Client: My target is the bacterial RNA-binding protein KhpA: MEQLITTIAKAIVDHPDEVKVNREEKKGEIVYTLSVHQDDIGKVIGKQGRIAKAIRTVVYAAASGKSMRVTLKIND

My starting minibinder is: SNAKVDAAEEFFELLEEEFGGEYSEKRAEKFFEVFSLIFSQMTLKELRELRDKIADKLAKPGPKSKTIRGIVAKALAQAIAAKEELGEDEDDQ

In silico complex, binder last:
């Protein structure tokens, strides 16, 4: 999961070596937090949040069928 | 329908809408890696279903190797071909 999120983010941003994914497990939930360079935040969100939606759509489908809920946060 | 197929289709459509221009070769190679990774997580059945689902969108005149449409067309074809040729020997990769 982290690799999928990292690979997508690195393709979009101008500072790929600043891409970080943090995994936290909460009660019944796994939360991934994507962090990118300050100058790349707009690229990851996209106009009207469209890029963030695209990333979440792929990530949530990859997690479908798992017993735990997965949430992707973008640290903006 | 299959959640992975539906998500891959939506991802392609949103990226094409947002990044519908032509990319530099370096950026195009990175997006090719993205779609190759997504497709590597799908079965041959799912990949064929996706191909059939988006065939009209990929068949539009002049797909370029440096557009999302051209990148997806290439990555999807390569993923299907690889699984057809090496599926018996690569299922433990």
């Amino acid at each position: 999961m982290e690799q999928l999120i990292t690979t997508i983010a690195k393709a979009i941003v101008d500072h790929p070596d600043e891409v970080k994914v943090n995994r936290e497990e909460k009660k019944g939930e796994i939360v991934y937090t994507l962090s990118v360079h300050q100058d790349d935040i707009g690229k990851v969100i996209g106009k009207q949040g469209r890029i963030a939606k695209a990333i979440r759509t792929v990530v949530y489908a990859a997690a479908s069928g798992k017993s735990m809920r997965v949430t992707l946060k973008i640290n903006d | 329908s299959n959640a992975k197929v539906d998500a891959a289709e939506e991802f392609f459509e949103l990226l094409e809408e947002e990044f519908g221009g032509e990319y530099s070769e370096k950026r195009a190679e990175k997006f090719f890696e993205v779609f190759s990774l997504i497709f590597s997580q799908m079965t041959l059945k799912e990949l064929r279903e996706l191909r059939d689902k988006i065939a009209d969108k990929l068949a539009k005149p002049g797909p370029k190797s440096k557009t999302i449409r051209g990148i997806v067309a290439k990555a999807l074809a390569q993923a299907i071909a690889a699984k057809e040729e090496l599926g018996e020997d690569e299922d433990d990769q």

How does it sit?

Consultant: Mainly through two helices. On the first, the binder's A7, F11 and E18 touch the target's T57, I8/A54/V58 and I51 respectively, and E10 forms a salt bridge with target K53. The second lies along the target's L4, T7, I8, A11 and I12, reaches its V58, and pairs binder R27 with target D14. All structures and outcomes here are computed predictions, with nothing measured.

Client: Each round mutates the reference, meaning the best binder so far. How would you classify F11H+E18K: affinity-enhancing, affinity-reducing or neutral?

Consultant: Strongly affinity-reducing, by prediction, with no reliable pose. Histidine puts a polar ring where F11 meets the target's nonpolar I8, A54 and V58. Lysine reverses the charge of E18, which lies against target I51, beside R50. Either could be responsible.

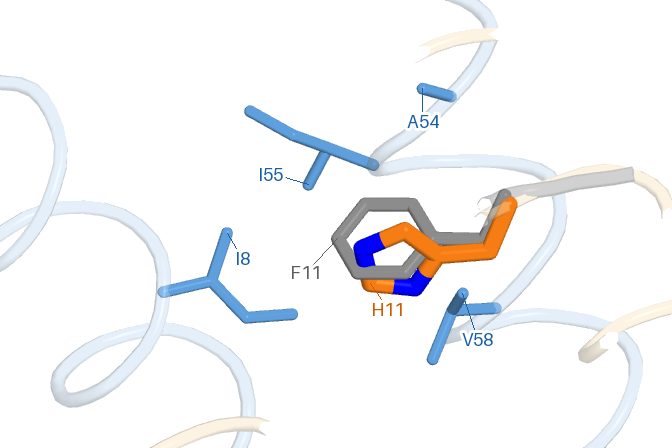
F11H overlaid on the starting pose near target I8, A54, I55 and V58, with the old side chain gray, the new orange and target residues blue. The close-ups each come from a single predicted structure, whose polar contacts are dashed; the text goes by what most predictions agree on, which may be fewer bonds.

Client: Briefly, E18M+L37M and binding?

Consultant: Predicted binding is severely impaired, and the placement becomes uncertain. E18 loses its charge next to target I51, while the branched leucine against target L4 becomes a more flexible chain. I cannot separate those effects.

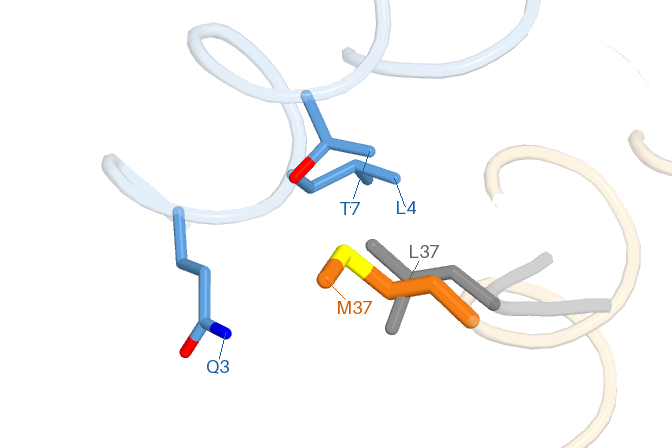
L37M with target Q3, L4 and T7.

Client: Is A7I+I38T likely to be harmful?

Consultant: Yes, likely very harmful: no dependable complex is predicted. Isoleucine may crowd the spot where alanine meets target T57, and threonine offers target V58 a smaller, more polar partner.

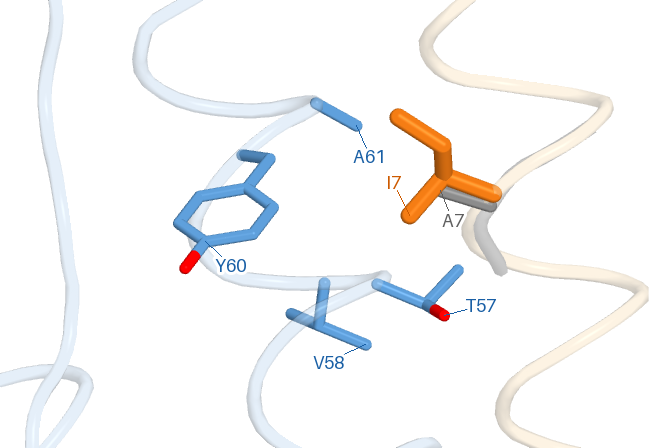
A7I overlaid on the starting pose near target T57, V58, Y60 and A61.

Client: Does E17K+E33S sacrifice binding strength?

Consultant: Yes, much of the predicted strength goes, along with any clear pose. E17 only grazes target R50, but lysine there could repel it. Serine shortens the side chain resting on target T7, though its share of the loss is unknown.

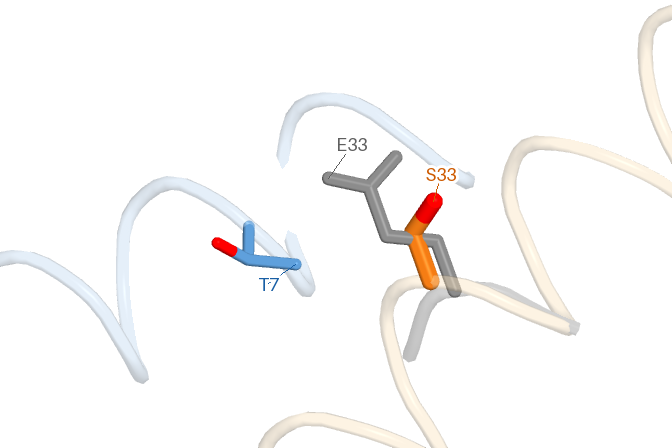
E33S with target T7.

Client: How would you classify F31I?

Consultant: Sharply affinity-reducing in the prediction, which cannot place the binder reliably. F31 covers the target's A11 and I12. Isoleucine is also hydrophobic, so the ring's size or shape probably matters, either at the interface or in supporting the binder's fold.

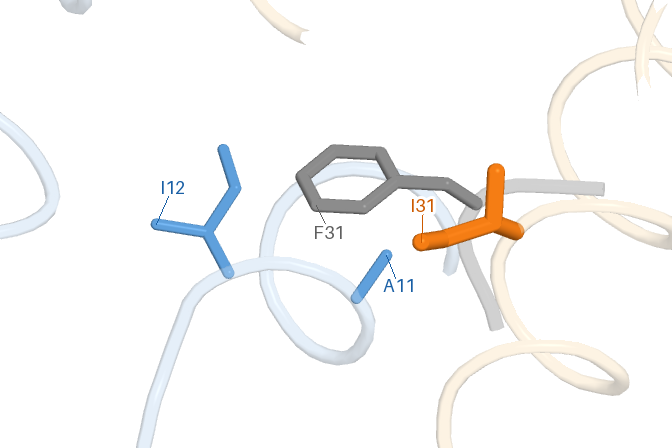
F31I with target A11 and I12.

Client: What about L15M and binding?

Consultant: It improves predicted binding and becomes the reference. Leucine hardly reaches target I51, whereas methionine settles against it, plausibly because its unbranched chain extends farther. Elsewhere, binder L37 gains target Q3, and binder F31 loses target I12.

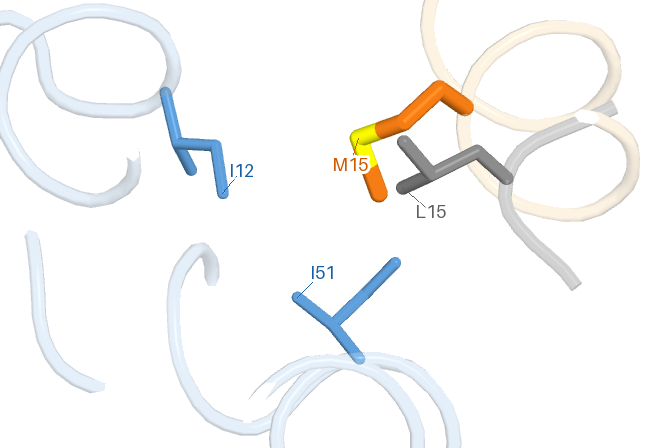
L15M with target I12 and I51.

Client: Is L14A+K30R+E33P likely to hurt?

Consultant: No, it is likely beneficial, and all three carry forward. R30 keeps lysine's contact with target A11 and adds hydrogen bonds to the backbone of target K10 and V13, which suits arginine's several donors. Alanine gives up most of L14's packing against target R50 and A54, while binder E17 now rests on R50. Proline still touches target T7. No single mutation can take the credit.

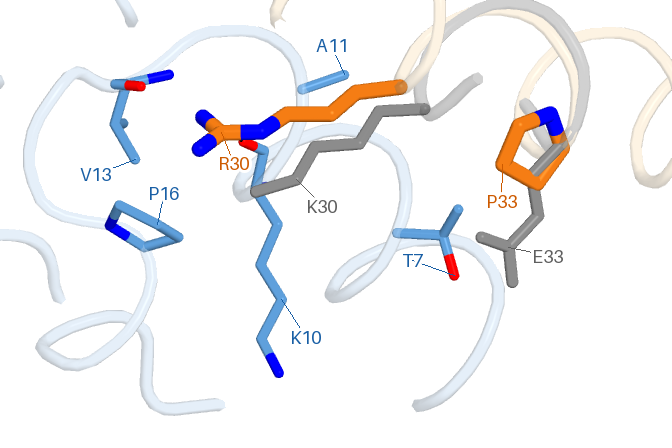
K30R and E33P with target T7, K10, A11, V13 and P16.

Client: Does E16A+P33D cost binding strength?

Consultant: No, predicted strength is about preserved, and the reference stays. Position 16 has no stable target contact either way, and aspartate only brushes target T7. Binder R30 loses its backbone hydrogen bonds and L37 loses target T7, but R30 gains target P16 and binder F19 gains target I51. These shifts may offset one another.

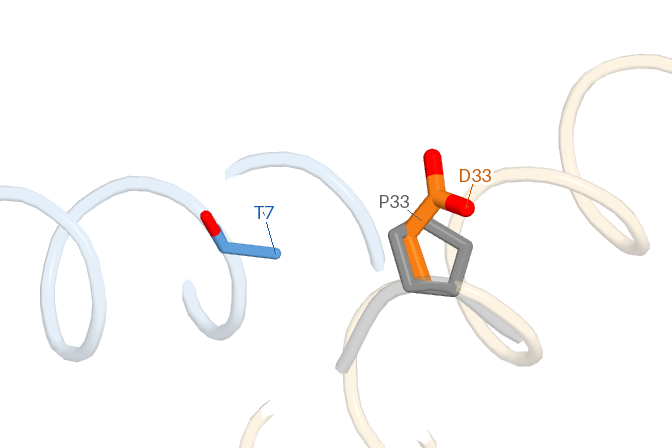
P33D with target T7.

Client: Which class does K4G+R27Y+V34T fall into?

Consultant: Affinity-reducing, as modelled. R27 hydrogen-bonds to the backbone of target A11, I12 and V13 and pairs with D14; tyrosine merely skims target A11 and K43. Glycine largely gives up target A61, and threonine keeps target I8 but loses T7. Binder R30 and P33 also lose contacts, so the damage may be shared.

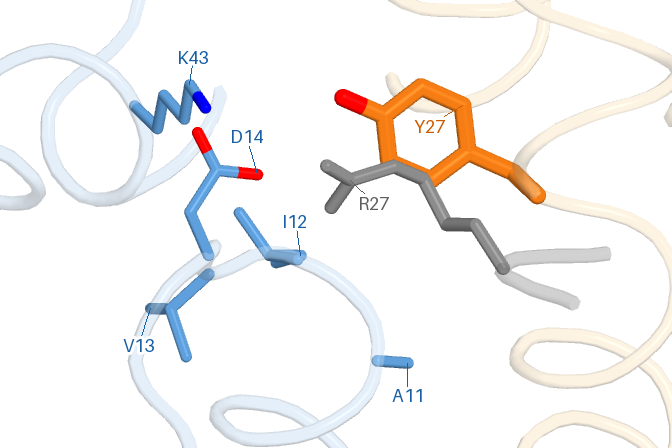
R27Y with target A11, I12, V13, D14 and K43.

Client: In short, E16A+Y23L and binding?

Consultant: Computed binding improves, making this the reference. Neither position touches the target consistently, before or after, and the only new contact is binder R30 with target P16. The contacts leave the gain largely unexplained; an effect on the binder's own conformation is possible.

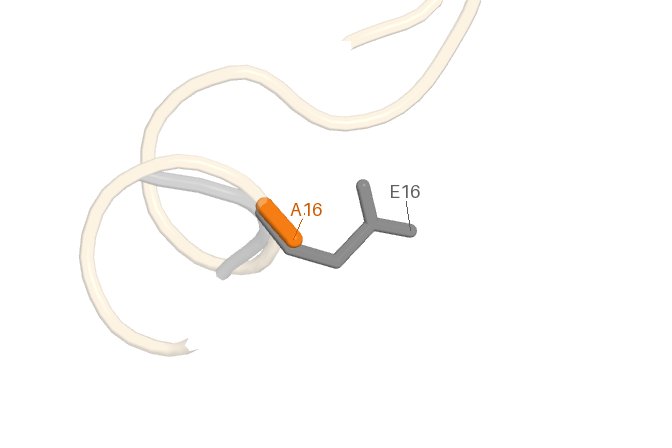
E16A, with no target residue close enough to draw.

Client: Is E17Q+R27N+Q41L likely to be harmful?

Consultant: Yes, it is expected to weaken binding. Short, neutral asparagine loses all of R27's bonds to the target's backbone and D14. Glutamine still touches target R50, but a hydrogen bond replaces E17's salt bridge. Position 41 remains marginal near target L4 and A62. I suspect the lost polar links.

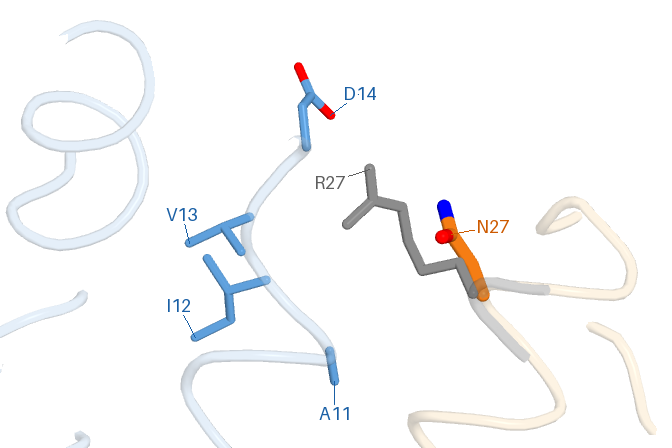
R27N with target A11, I12, V13 and D14.

Client: Does A7E sacrifice strength?

Consultant: Yes, predicted strength falls. Alanine fits against target T57 and V58; glutamate keeps T57 but trades V58 for A61. Binder K4 comes off target A61, and binder E10 stops packing against target T57. Together with the A7I round, this suggests there is little room here.

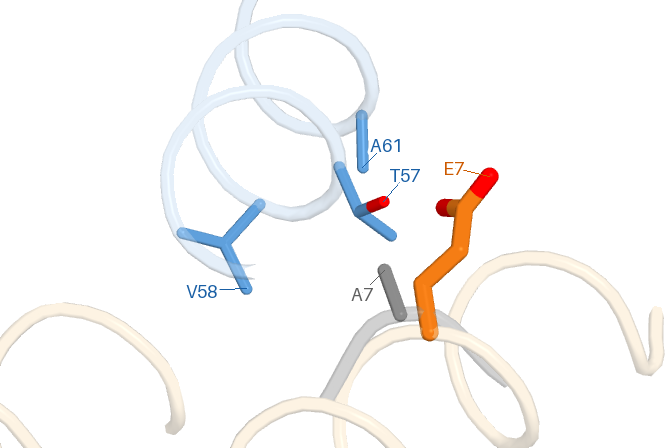
A7E with target T57, V58 and A61.

Client: How do you classify A3E+P33D?

Consultant: Affinity-enhancing by prediction, so both join the reference. Alanine scarcely reaches target A61, while glutamate lies against it and hydrogen-bonds to target S64. Aspartate again loosens the contact with target T7, though it may suit a helix better than proline. The new contacts point toward E3, but neither mutation is isolated.

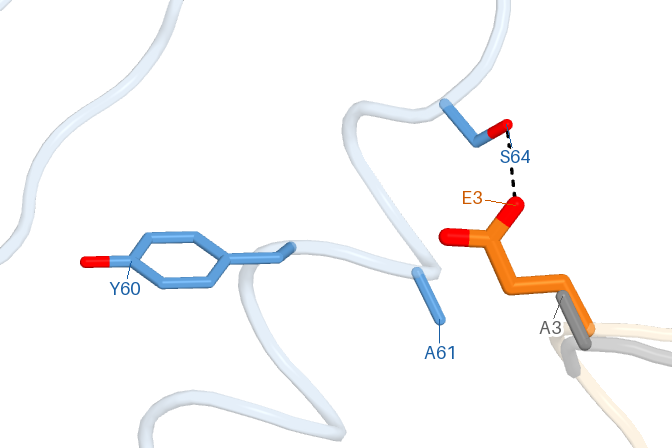
A3E with target Y60, A61 and S64.

Client: Briefly, E3I+E17D and binding?

Consultant: No clear predicted effect, and the reference stands. Isoleucine keeps target A61 but cannot hydrogen-bond to S64, so that bond appears dispensable. Aspartate retains both the packing and the salt bridge with target R50, suggesting that charge matters more than length at 17.

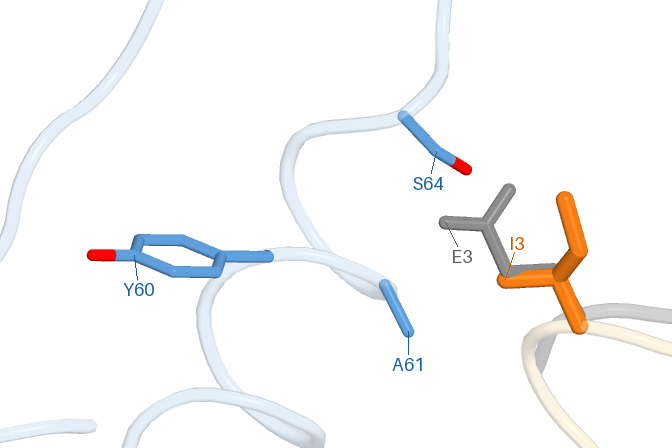
E3I with target Y60, A61 and S64.

Client: Is E3D+R27K likely to do harm?

Consultant: No, it is likely neutral, and is not carried forward. Aspartate loses target S64 and most contact with A61. Lysine drops the salt bridge to target D14 but hydrogen-bonds to the backbone of A11, I12 and V13. Tyrosine and asparagine lack those bonds, so a long, positive donor seems to be what position 27 needs.

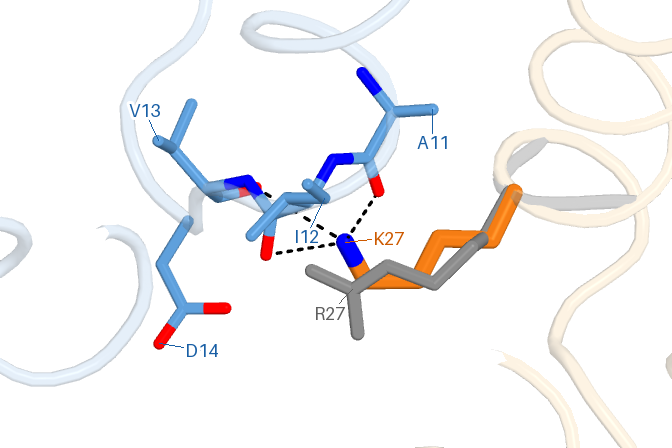
R27K with target A11, I12, V13 and D14.

Client: Does A14M+E17W+I38D give up binding strength?

Consultant: Yes, the modelled binding is weaker. Methionine adds packing against target R50, I51 and A54, but tryptophan loses the R50 salt bridge, and aspartate all but leaves target V58, a poor partner for a charge. Those losses may outweigh any benefit at 14.

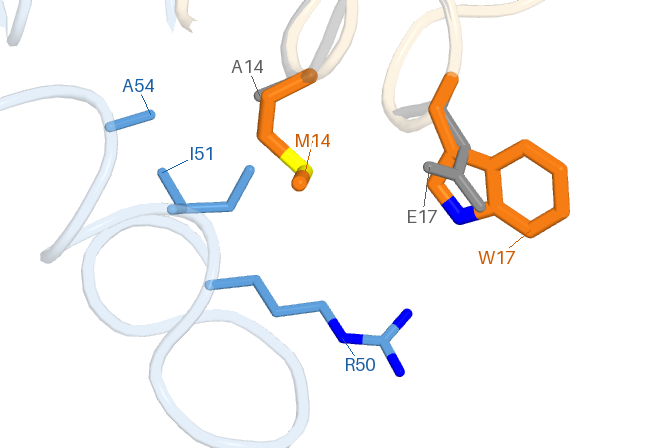
A14M and E17W with target R50, I51 and A54.

Client: And how would you classify F19L+L37F?

Consultant: Strongly affinity-reducing, according to the prediction. Leucine in the binder's loop loses F19's contact with target I12, while F37 touches target Q3 and L4 just as leucine does. The lost contact or the added bulk could matter, but the contacts hardly explain so large a drop.

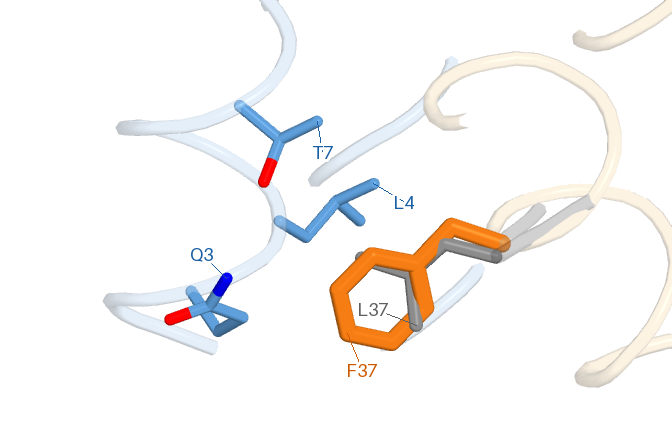
L37F with target Q3, L4 and T7.

Client: Which design is best overall?

Consultant: The one from the A3E+P33D round, predicted to bind far better than the start, with a confidently modelled interface. Relative to the start, it carries A3E+L14A+L15M+E16A+Y23L+K30R+E33D.

Its sequence is: SNEKVDAAEEFFEAMAEEFGGELSEKRAERFFDVFSLIFSQMTLKELRELRDKIADKLAKPGPKSKTIRGIVAKALAQAIAAKEELGEDEDDQ

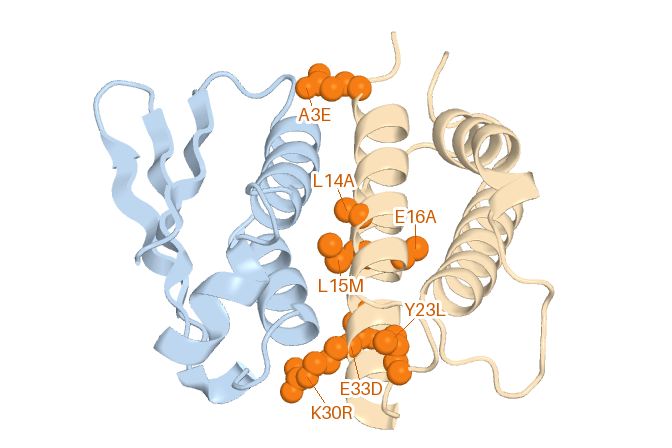
The final complex, with the target pale blue, the binder pale orange and side chains that differ from the start as orange spheres.

Client: So what does this target want from a binder?

Consultant: The predictions favor a closely fitted hydrophobic center. Keep the binder small at 7, against target T57 and V58, and aromatic at 11, over target I8, A54 and V58. They favor methionine at 15 for target I12 and I51, and phenylalanine at 19 and 31 for target I12 and A11. The binder's V34, L37 and I38 complete that surface against target T7/I8, Q3/L4 and V58.

Around it, they favor acids at binder 17 and 18 facing target R50, and at 10 facing target K53. Binder 27 suits arginine or lysine, bonding to the target backbone from A11 to V13, with arginine at 30 alongside. Binder positions 3 and 33 are more tolerant.

Avoid enlarging binder position 7, replacing F31 with isoleucine, losing the positive donor at 27 or the acids at 17 and 18, and putting polar groups at 11, 34 or 38. Only the warnings about 7 and 31 rest on single mutations; the others are inferred from combinations.